Biochemist: The target is a Dabb family protein from an Armatimonadota bacterium, possibly a single domain of it, and the binder is a nanobody.

The target sequence is: MIIHTVYFWMADTATESDRDQTVADCRELLTQVPTVRSLHAGTPADTPPRDVVDGSFGVGLTVIFDDVAGAAVYDTHPKHLEFIERNKHAWAKVVVYDVAA

The starting nanobody is: QVQLQESGGGLVQAGGSLRLSCTYSGQGYIADRAGWFRQAPGKERETVATIEMFSPSTQYADAVKGRFTISRDNAKDTVYLEMNSLKPEDTAVYYCASKKYGSTSPELSNWGQGTQVTVSS

In silico complex, binder last:
């Protein structure tokens, strides 16, 4: 199992609408990739602040694949590329964590 | 297919400044990494600066650190090179290059036509 977790920091020029569009497109476009087993996207949770909690991101995304081959299909899939093309103007920084489980 | 177009080159006095721009276009093309390179007559092409399109990571050649700044604007599909404190040894043809998102090659494989920068003493 591959747990693909992504955090997006919004550009200084990005609006709340831009952030919400990134979340909506995660749910609408990325779920169309056939190797996606599950997907969850949102904004920083209203959990208590702690030194180890980094709440500075704008959008969080977690995607589950069966294996590395499924993650590779996702990476270059037309729906994933459409997601990037529609939203990249709003992102200052993107960080990816891939976990083997 | 992608096209990269440089602009902003020219003739400038030593100590002066120039700003180069590189706009990339092509259906379905998303740049993952980009860079500026230069080639003086009779010399090998060398890296000037590189930038990641989806992180703040940049790298610079030692010869330009503190004088040149690479930046990007994903909304305009454009990469910039701000050149300050120019020296005659900065005289070269400057090329921009990019790596397509999803390419397995680490190399920047898409190149512009180049723009001449001439620094007079």
């Amino acid at each position: 199992m591959i747990i693909h977790t992504v955090y997006f920091w919004m550009a200084d020029t990005a609006t709340e609408s831009d952030r919400d569009q990134t979340v909506a497109d995660c749910r609408e476009l990325l779920t169309q990739v056939p190797t996606v087993r599950s997907l969850h996207a949102g904004t920083p949770a209203d959990t208590p602040p702690r030194d180890v909690v980094d709440g500075s991101f704008g959008v969080g995304l977690t995607v589950i694949f069966d294996d590395v081959a499924g993650a590779a299909v996702y990476d270059t899939h037309p729906k994933h590329l459409e997601f990037i093309e529609r939203n990249k103007h709003a992102w200052a920084k993107v960080v990816v964590y891939d976990v083997a489980a | 297919q992608v096209q990269l177009q440089e602009s902003g080159g020219g003739l400038v006095q030593a100590g002066g400044s120039l700003r180069l721009s590189c706009t990339y276009s092509g259906q379905g093309y998303i740049a993952d990494r980009a860079g500026w390179f230069r080639q003086a007559p009779g010399k090998e092409r060398e890296t000037v600066a590189t930038i990641e399109m989806f992180s703040p990571s940049t790298q610079y050649a030692d010869a330009v650190k503190g004088r040149f700044t690479i930046s990007r604007d994903n909304a305009k599909d454009t990469v910039y090179l701000e050149m300050n404190s120019l020296k005659p040894e900065d005289t070269a043809v400057y090329y921009c290059a990019s790596k397509k998102y999803g390419s397995t090659s680490p190399e920047l494989s898409n190149w512009g036509q180049g723009t001449q920068v001439t620094v007079s003493s």

Where is the site?

Structural biologist: It spans a helical surface of the target, including D75, H80, L81, I84, E85 and K88, then loop residue W91 and a strand from A92 to V94. Numbering is sequential along each chain, with no antibody scheme. All structures and outcomes here are computed, and none is confirmed by experiment.

Biochemist: The starting nanobody is our parent, the best design so far. Take F to G at position 54 and P to D at position 56, in CDR2. F54 packs against target I84, K88, W91 and V94, sharing a backbone hydrogen bond with V94, and P56 rests on target K93. How does affinity respond?

Structural biologist: Predicted affinity drops sharply, and the candidate has no reliable pose. Removing the ring probably empties a hydrophobic contact, though the aspartate may contribute.

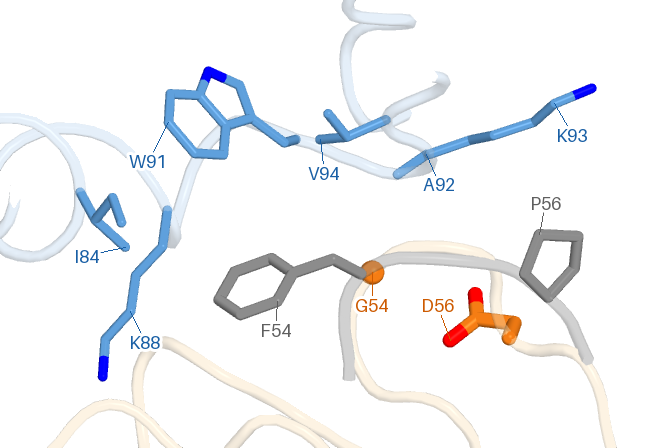
F to G at position 54 and P to D at position 56 on the parent's pose, near target I84, W91, K93 and V94, with old side chains gray, new ones orange and target residues blue. Throughout, dashed lines are the polar contacts of just the one model drawn; some don't hold up in repeat predictions, and the text doesn't count them.

Biochemist: Next is F to I at position 54 with G to S at position 102, a CDR3 residue that grazes target D75 and T76. Improvement or liability?

Structural biologist: A serious predicted liability, with no dependable placement. Hydrophobicity alone may not replace the flat ring, but the serine confounds that reading.

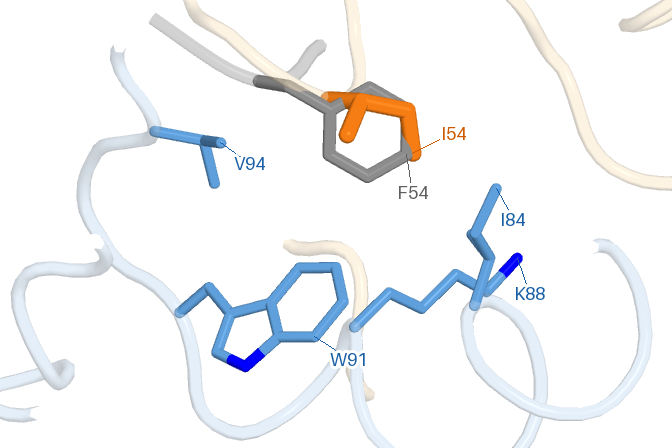
F to I at position 54, beside target I84, K88, W91 and V94.

Biochemist: At the same sites, classify F to Y at position 54 with G to N at position 102: is binding increased, decreased or unchanged?

Structural biologist: Greatly decreased in the prediction, and the pose is uncertain. The added hydroxyl may suit the nonpolar patch poorly, or CDR3 may need glycine's flexibility.

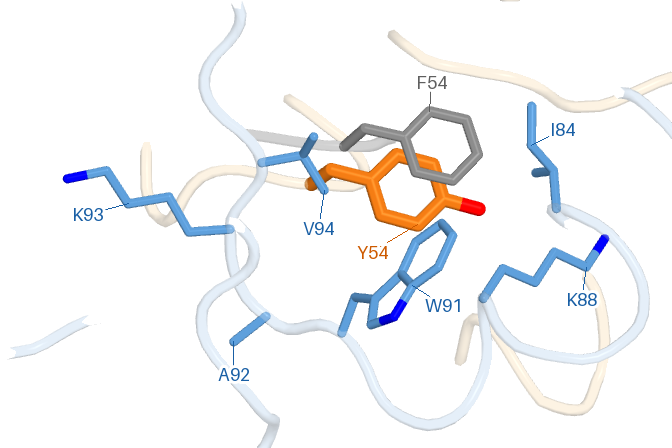
F to Y at position 54, with target I84, W91 and V94.

Biochemist: Consider P to N at position 56, beside target K93, with Y to R at position 101. In CDR3, Y101 hydrogen bonds to target D75 and lies against D75, H80, L81 and I84. Gain, loss or wash?

Structural biologist: A large predicted loss, without a trustworthy pose. Arginine could in principle pair with target D75, but probably cannot reproduce the ring's packing.

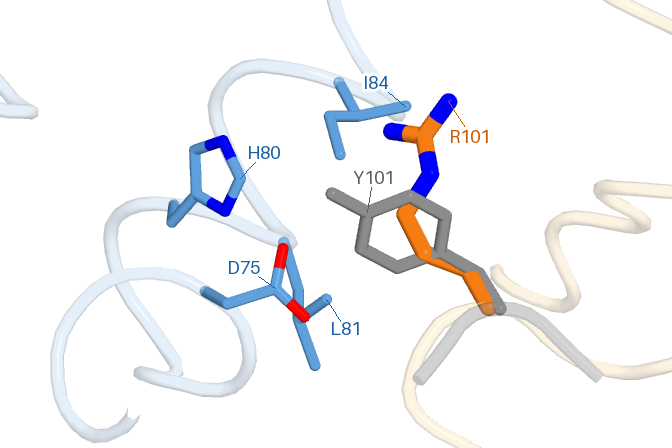
Y to R at position 101, overlaid on the parent's pose near target D75, H80, L81 and I84.

Biochemist: In CDR1, I30 packs against target L81 and I84. Is I to V at position 30, with P to Y at position 56, an improvement?

Structural biologist: No, a major predicted regression, with no clear docking. Valine may fall short of the helix, or tyrosine may crowd the target strand.

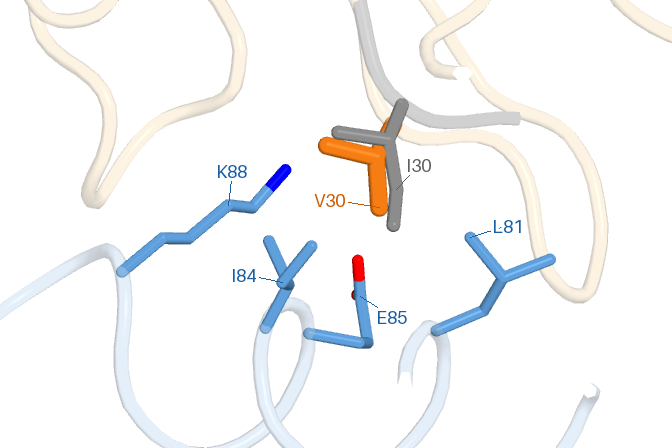
I to V at position 30, facing target L81 and I84.

Biochemist: Evaluate F to W at position 54 with Y to D at position 101, replacing both rings that touch target I84.

Structural biologist: Computed affinity falls steeply, and no pose is convincing. Tryptophan may be too bulky, while aspartate would sacrifice packing and bring negative charge toward target D75.

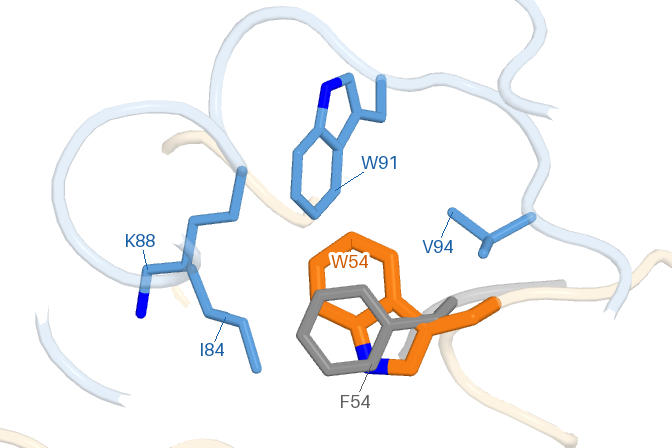
F to W at position 54, among target I84, K88, W91 and V94.

Biochemist: Does I to V at position 30 with F to E at position 54 help or hurt? Both original residues contact target I84.

Structural biologist: It is predicted to hurt badly, leaving the placement unresolved. Burying a carboxylate is likely costly, even with target K88 nearby.

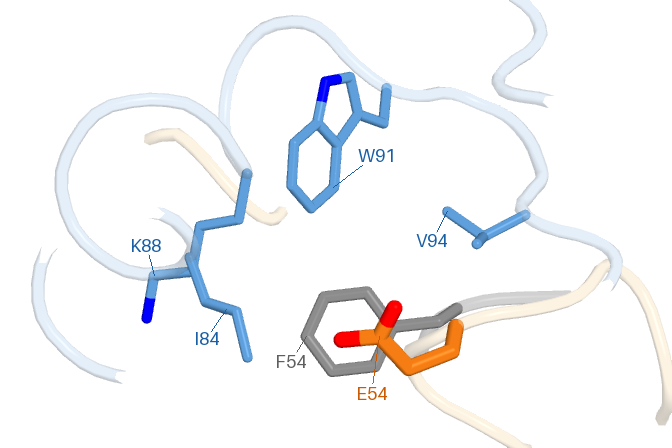
F to E at position 54 on the parent's pose, near target I84, K88, W91 and V94.

Biochemist: How would you classify the opposite charge at that patch, F to R at position 54, again with I to V at position 30?

Structural biologist: Predicted binding is much decreased, again without a reliable pose. The patch may reject either charge, although both candidates share the valine.

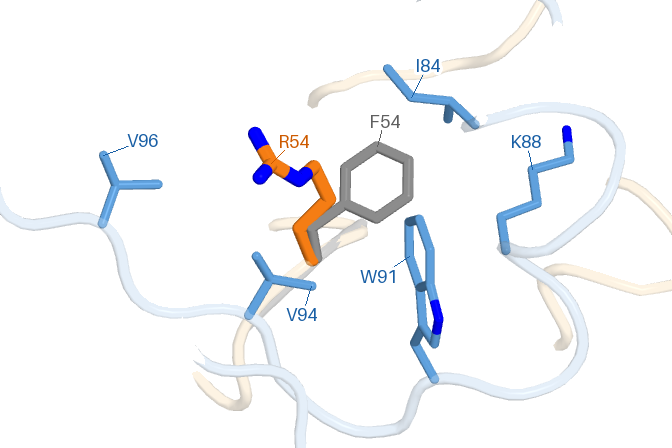
F to R at position 54 on the parent's pose, near target K88, W91, V94 and V96.

Biochemist: Now take I to R at position 30, P to A at position 56 and G to R at position 102, whose target neighbours include L81, K93 and T76, respectively. Gain, loss or wash?

Structural biologist: A heavy predicted loss, with no credible pose. Charge at a hydrophobic contact is a plausible cause, but the three effects cannot be separated.

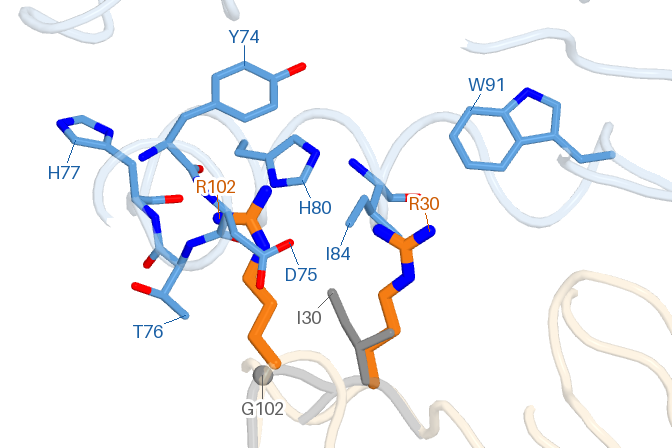
I to R at position 30 and G to R at position 102 on the parent's pose, with target D75, T76, H80 and I84.

Biochemist: Do A to G at position 34 and P to L at position 56 improve binding? A34 has no persistent target contact, while P56 meets target K93.

Structural biologist: Yes, a predicted improvement, and this becomes the parent. G34 makes no steady contact either, and L56 only brushes target A92. Binder F54 loses its packing on target K88, while binder D77 no longer sits close to the like-charged target E85. Less repulsion might help, but neither substitution can be credited alone.

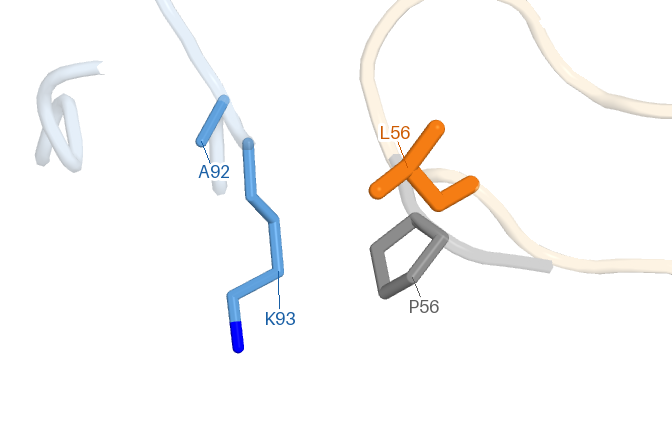
P to L at position 56, beside target A92 and K93.

Biochemist: On this parent, evaluate I to V at position 30 with G to R at position 102. I30 contacts target L81 and I84, and G102 skims target T76.

Structural biologist: Expected affinity decreases greatly, and the pose is unreliable. Every candidate with this valine has fared badly, but always with a second substitution; here arginine could distort CDR3.

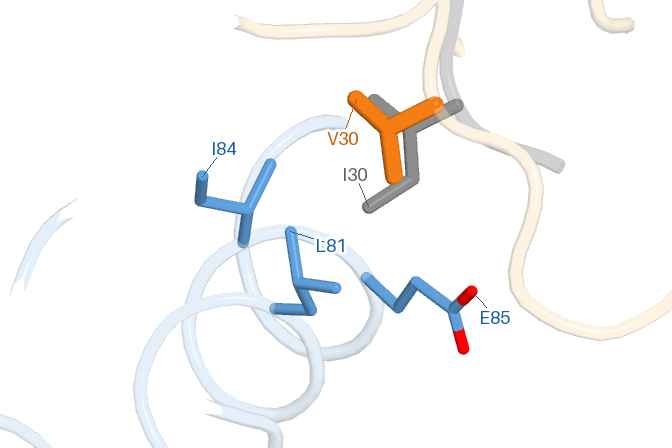
I to V at position 30, near target L81, I84 and E85.

Biochemist: Take F to G at position 54, Y to H at position 101 and G to Y at position 102. F54 covers target I84, W91 and V94, Y101 bonds to target D75, and G102 lies by target T76. Benefit or liability?

Structural biologist: A severe predicted liability, with no settled pose. Disturbing both aromatic contacts probably removes too much packing.

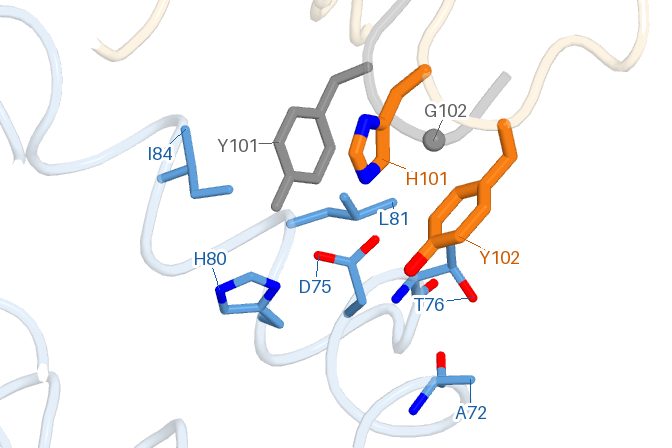
Y to H at position 101 and G to Y at position 102 on the parent's pose, near target D75, T76, H80 and L81.

Biochemist: Classify S to N at position 55 with Y to S at position 101. S55 lightly touches target K93 and V94, while Y101 lies on the helical surface.

Structural biologist: Modelled binding is strongly decreased, and the placement is uncertain. Serine keeps a hydroxyl but probably lacks the reach and surface of tyrosine.

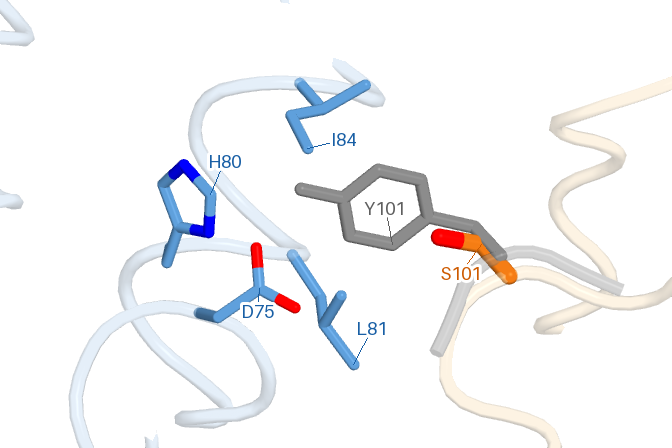
Y to S at position 101 on the parent's pose, facing target D75, H80, L81 and I84.

Biochemist: A quick check on M to I at position 53 with L to A at position 56: gain, loss or wash? M53 has no steady target contact, and L56 grazes target A92.

Structural biologist: A predicted gain, making this the parent. I53 has no steady contact, A56 still grazes target A92, and binder N74 loses its packing against target K88. These contacts don't explain the gain.

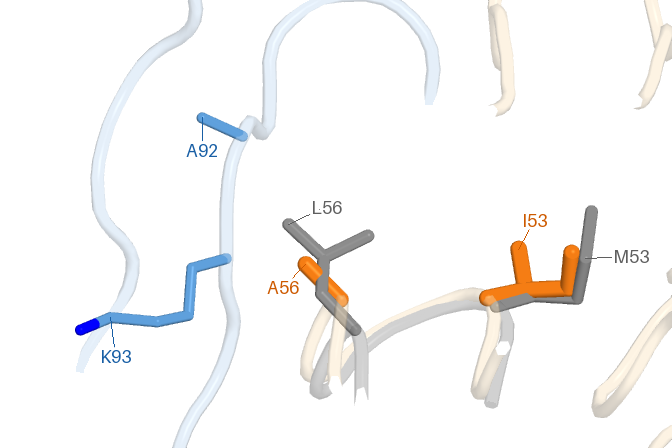
M to I at position 53 and L to A at position 56, with target A92 and K93.

Biochemist: Is Y to R at position 29 with Y to H at position 101 an improvement? Y29 just reaches target E85; Y101 bonds to target D75 and packs against D75, L81 and I84.

Structural biologist: No, a predicted regression. R29 forms a salt bridge with target E85, and H101 hydrogen bonds to target D75, including its backbone. But the tyrosine's packing disappears, and binder D77 again approaches target E85. The polar gains apparently cannot cover those costs.

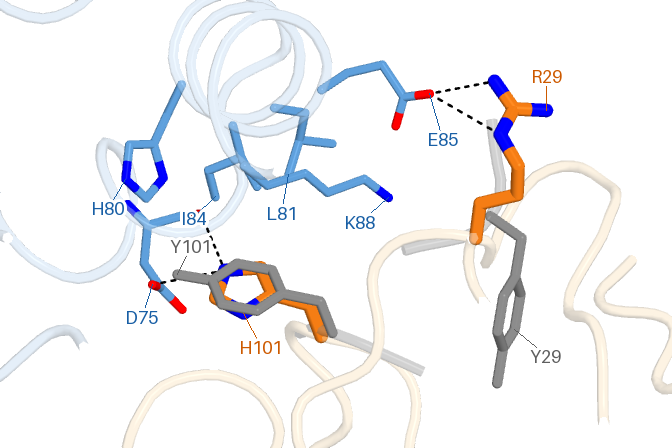
Y to R at position 29 and Y to H at position 101, with target D75, L81, I84 and E85.

Biochemist: Evaluate S to A at position 55, K to R at position 99 and T to R at position 104. S55 brushes target K93 and V94; the others have no lasting contact.

Structural biologist: Predicted affinity increases, and this candidate becomes the parent. A55 keeps those light contacts, R99 has no steady partner, and R104 grazes target A72. Binder N74 regains packing on target K88 and hydrogen bonds to its backbone. The benefit may be indirect, and no single substitution is isolated.

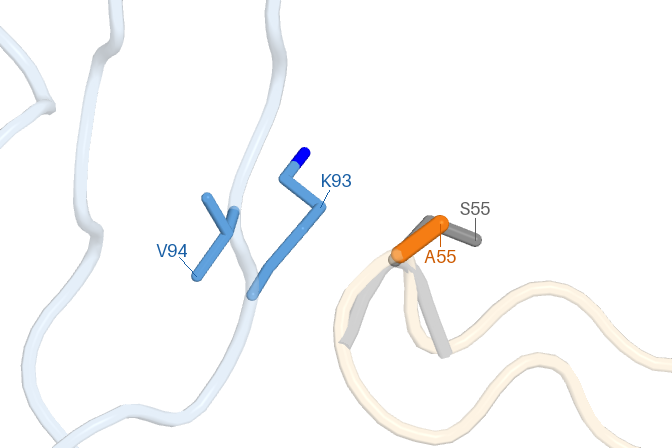
S to A at position 55, beside target K93 and V94.

Biochemist: Does I to Q at position 30 with A to Q at position 55 help, or is it a liability? I30 rests on target L81 and I84, and A55 skims target K93 and V94.

Structural biologist: A predicted liability. Q30 keeps target I84 and hydrogen bonds to target K88 but loses L81, while Q55 touches as lightly as alanine. The lost hydrophobic packing probably outweighs the new bond.

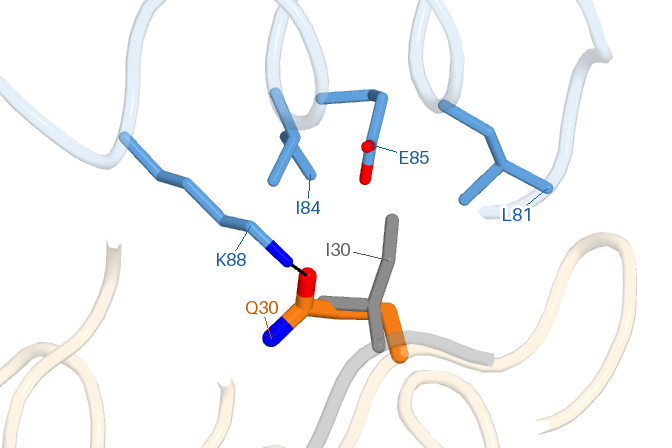
I to Q at position 30, near target L81, I84 and K88.

Biochemist: Classify Y to F at position 29 with F to L at position 54. Y29 brushes target E85 and K88, and F54 packs against target I84, W91 and V94.

Structural biologist: Predicted binding is decreased. F29 grazes only target E85. L54 retains target W91, V94 and the backbone bond but loses I84, and binder D77 nears target E85. Leucine may be too small to bridge helix and strand.

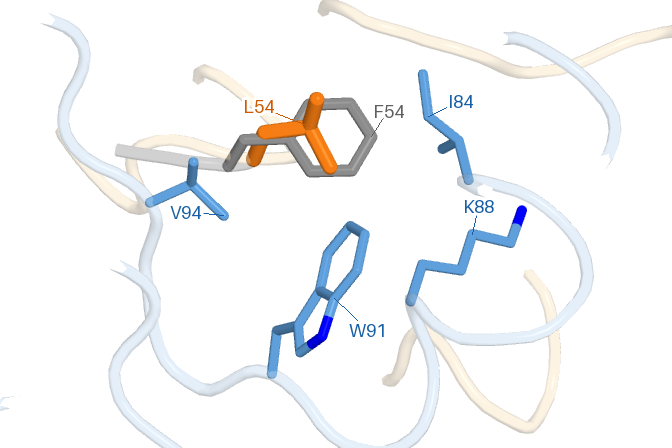
F to L at position 54, among target I84, K88, W91 and V94.

Biochemist: Which design is best overall?

Structural biologist: The current parent, which is predicted to bind far better than the start, with a confidently modelled interface. It carries G34, I53, A55, A56, R99 and R104.

Its sequence is: QVQLQESGGGLVQAGGSLRLSCTYSGQGYIADRGGWFRQAPGKERETVATIEIFAASTQYADAVKGRFTISRDNAKDTVYLEMNSLKPEDTAVYYCASRKYGSRSPELSNWGQGTQVTVSS

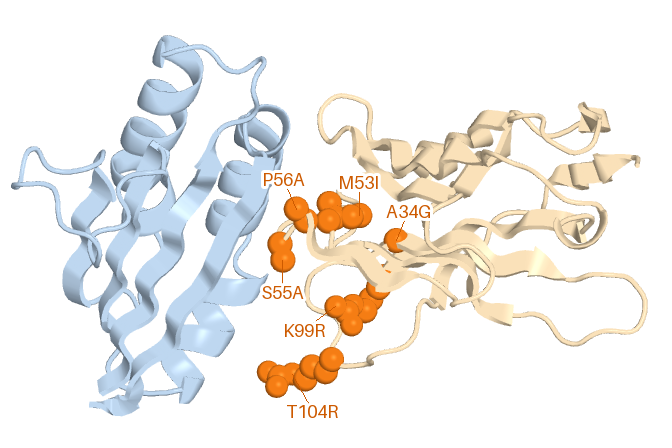
The whole final complex, with the target pale blue, the binder pale orange and side chains that differ from the start as orange spheres.

Biochemist: What does this target want from a binder?

Structural biologist: The predictions favor three binder side chains converging on target I84. Isoleucine at 30 also covers target L81. Phenylalanine at 54 reaches target W91 and V94, pairing with the V94 backbone. Tyrosine at 101 combines a hydrogen bond to target D75 with packing on H80 and L81.

The framework supports them: R72 and N74 bond to the backbones of target A92 and K88, respectively, A75 rests on target H89, and D77 forms a salt bridge with target K88. At binder position 56, alanine suffices, lying against target K93 in the final model.

The predicted gains come from peripheral substitutions that leave the three central residues intact. The predictions disfavor shrinking or charging those residues, trading their packing for polar bonds and, more tentatively, replacing binder G102 or bringing binder D77 near target E85. Since every candidate combines substitutions, each preference remains an inference.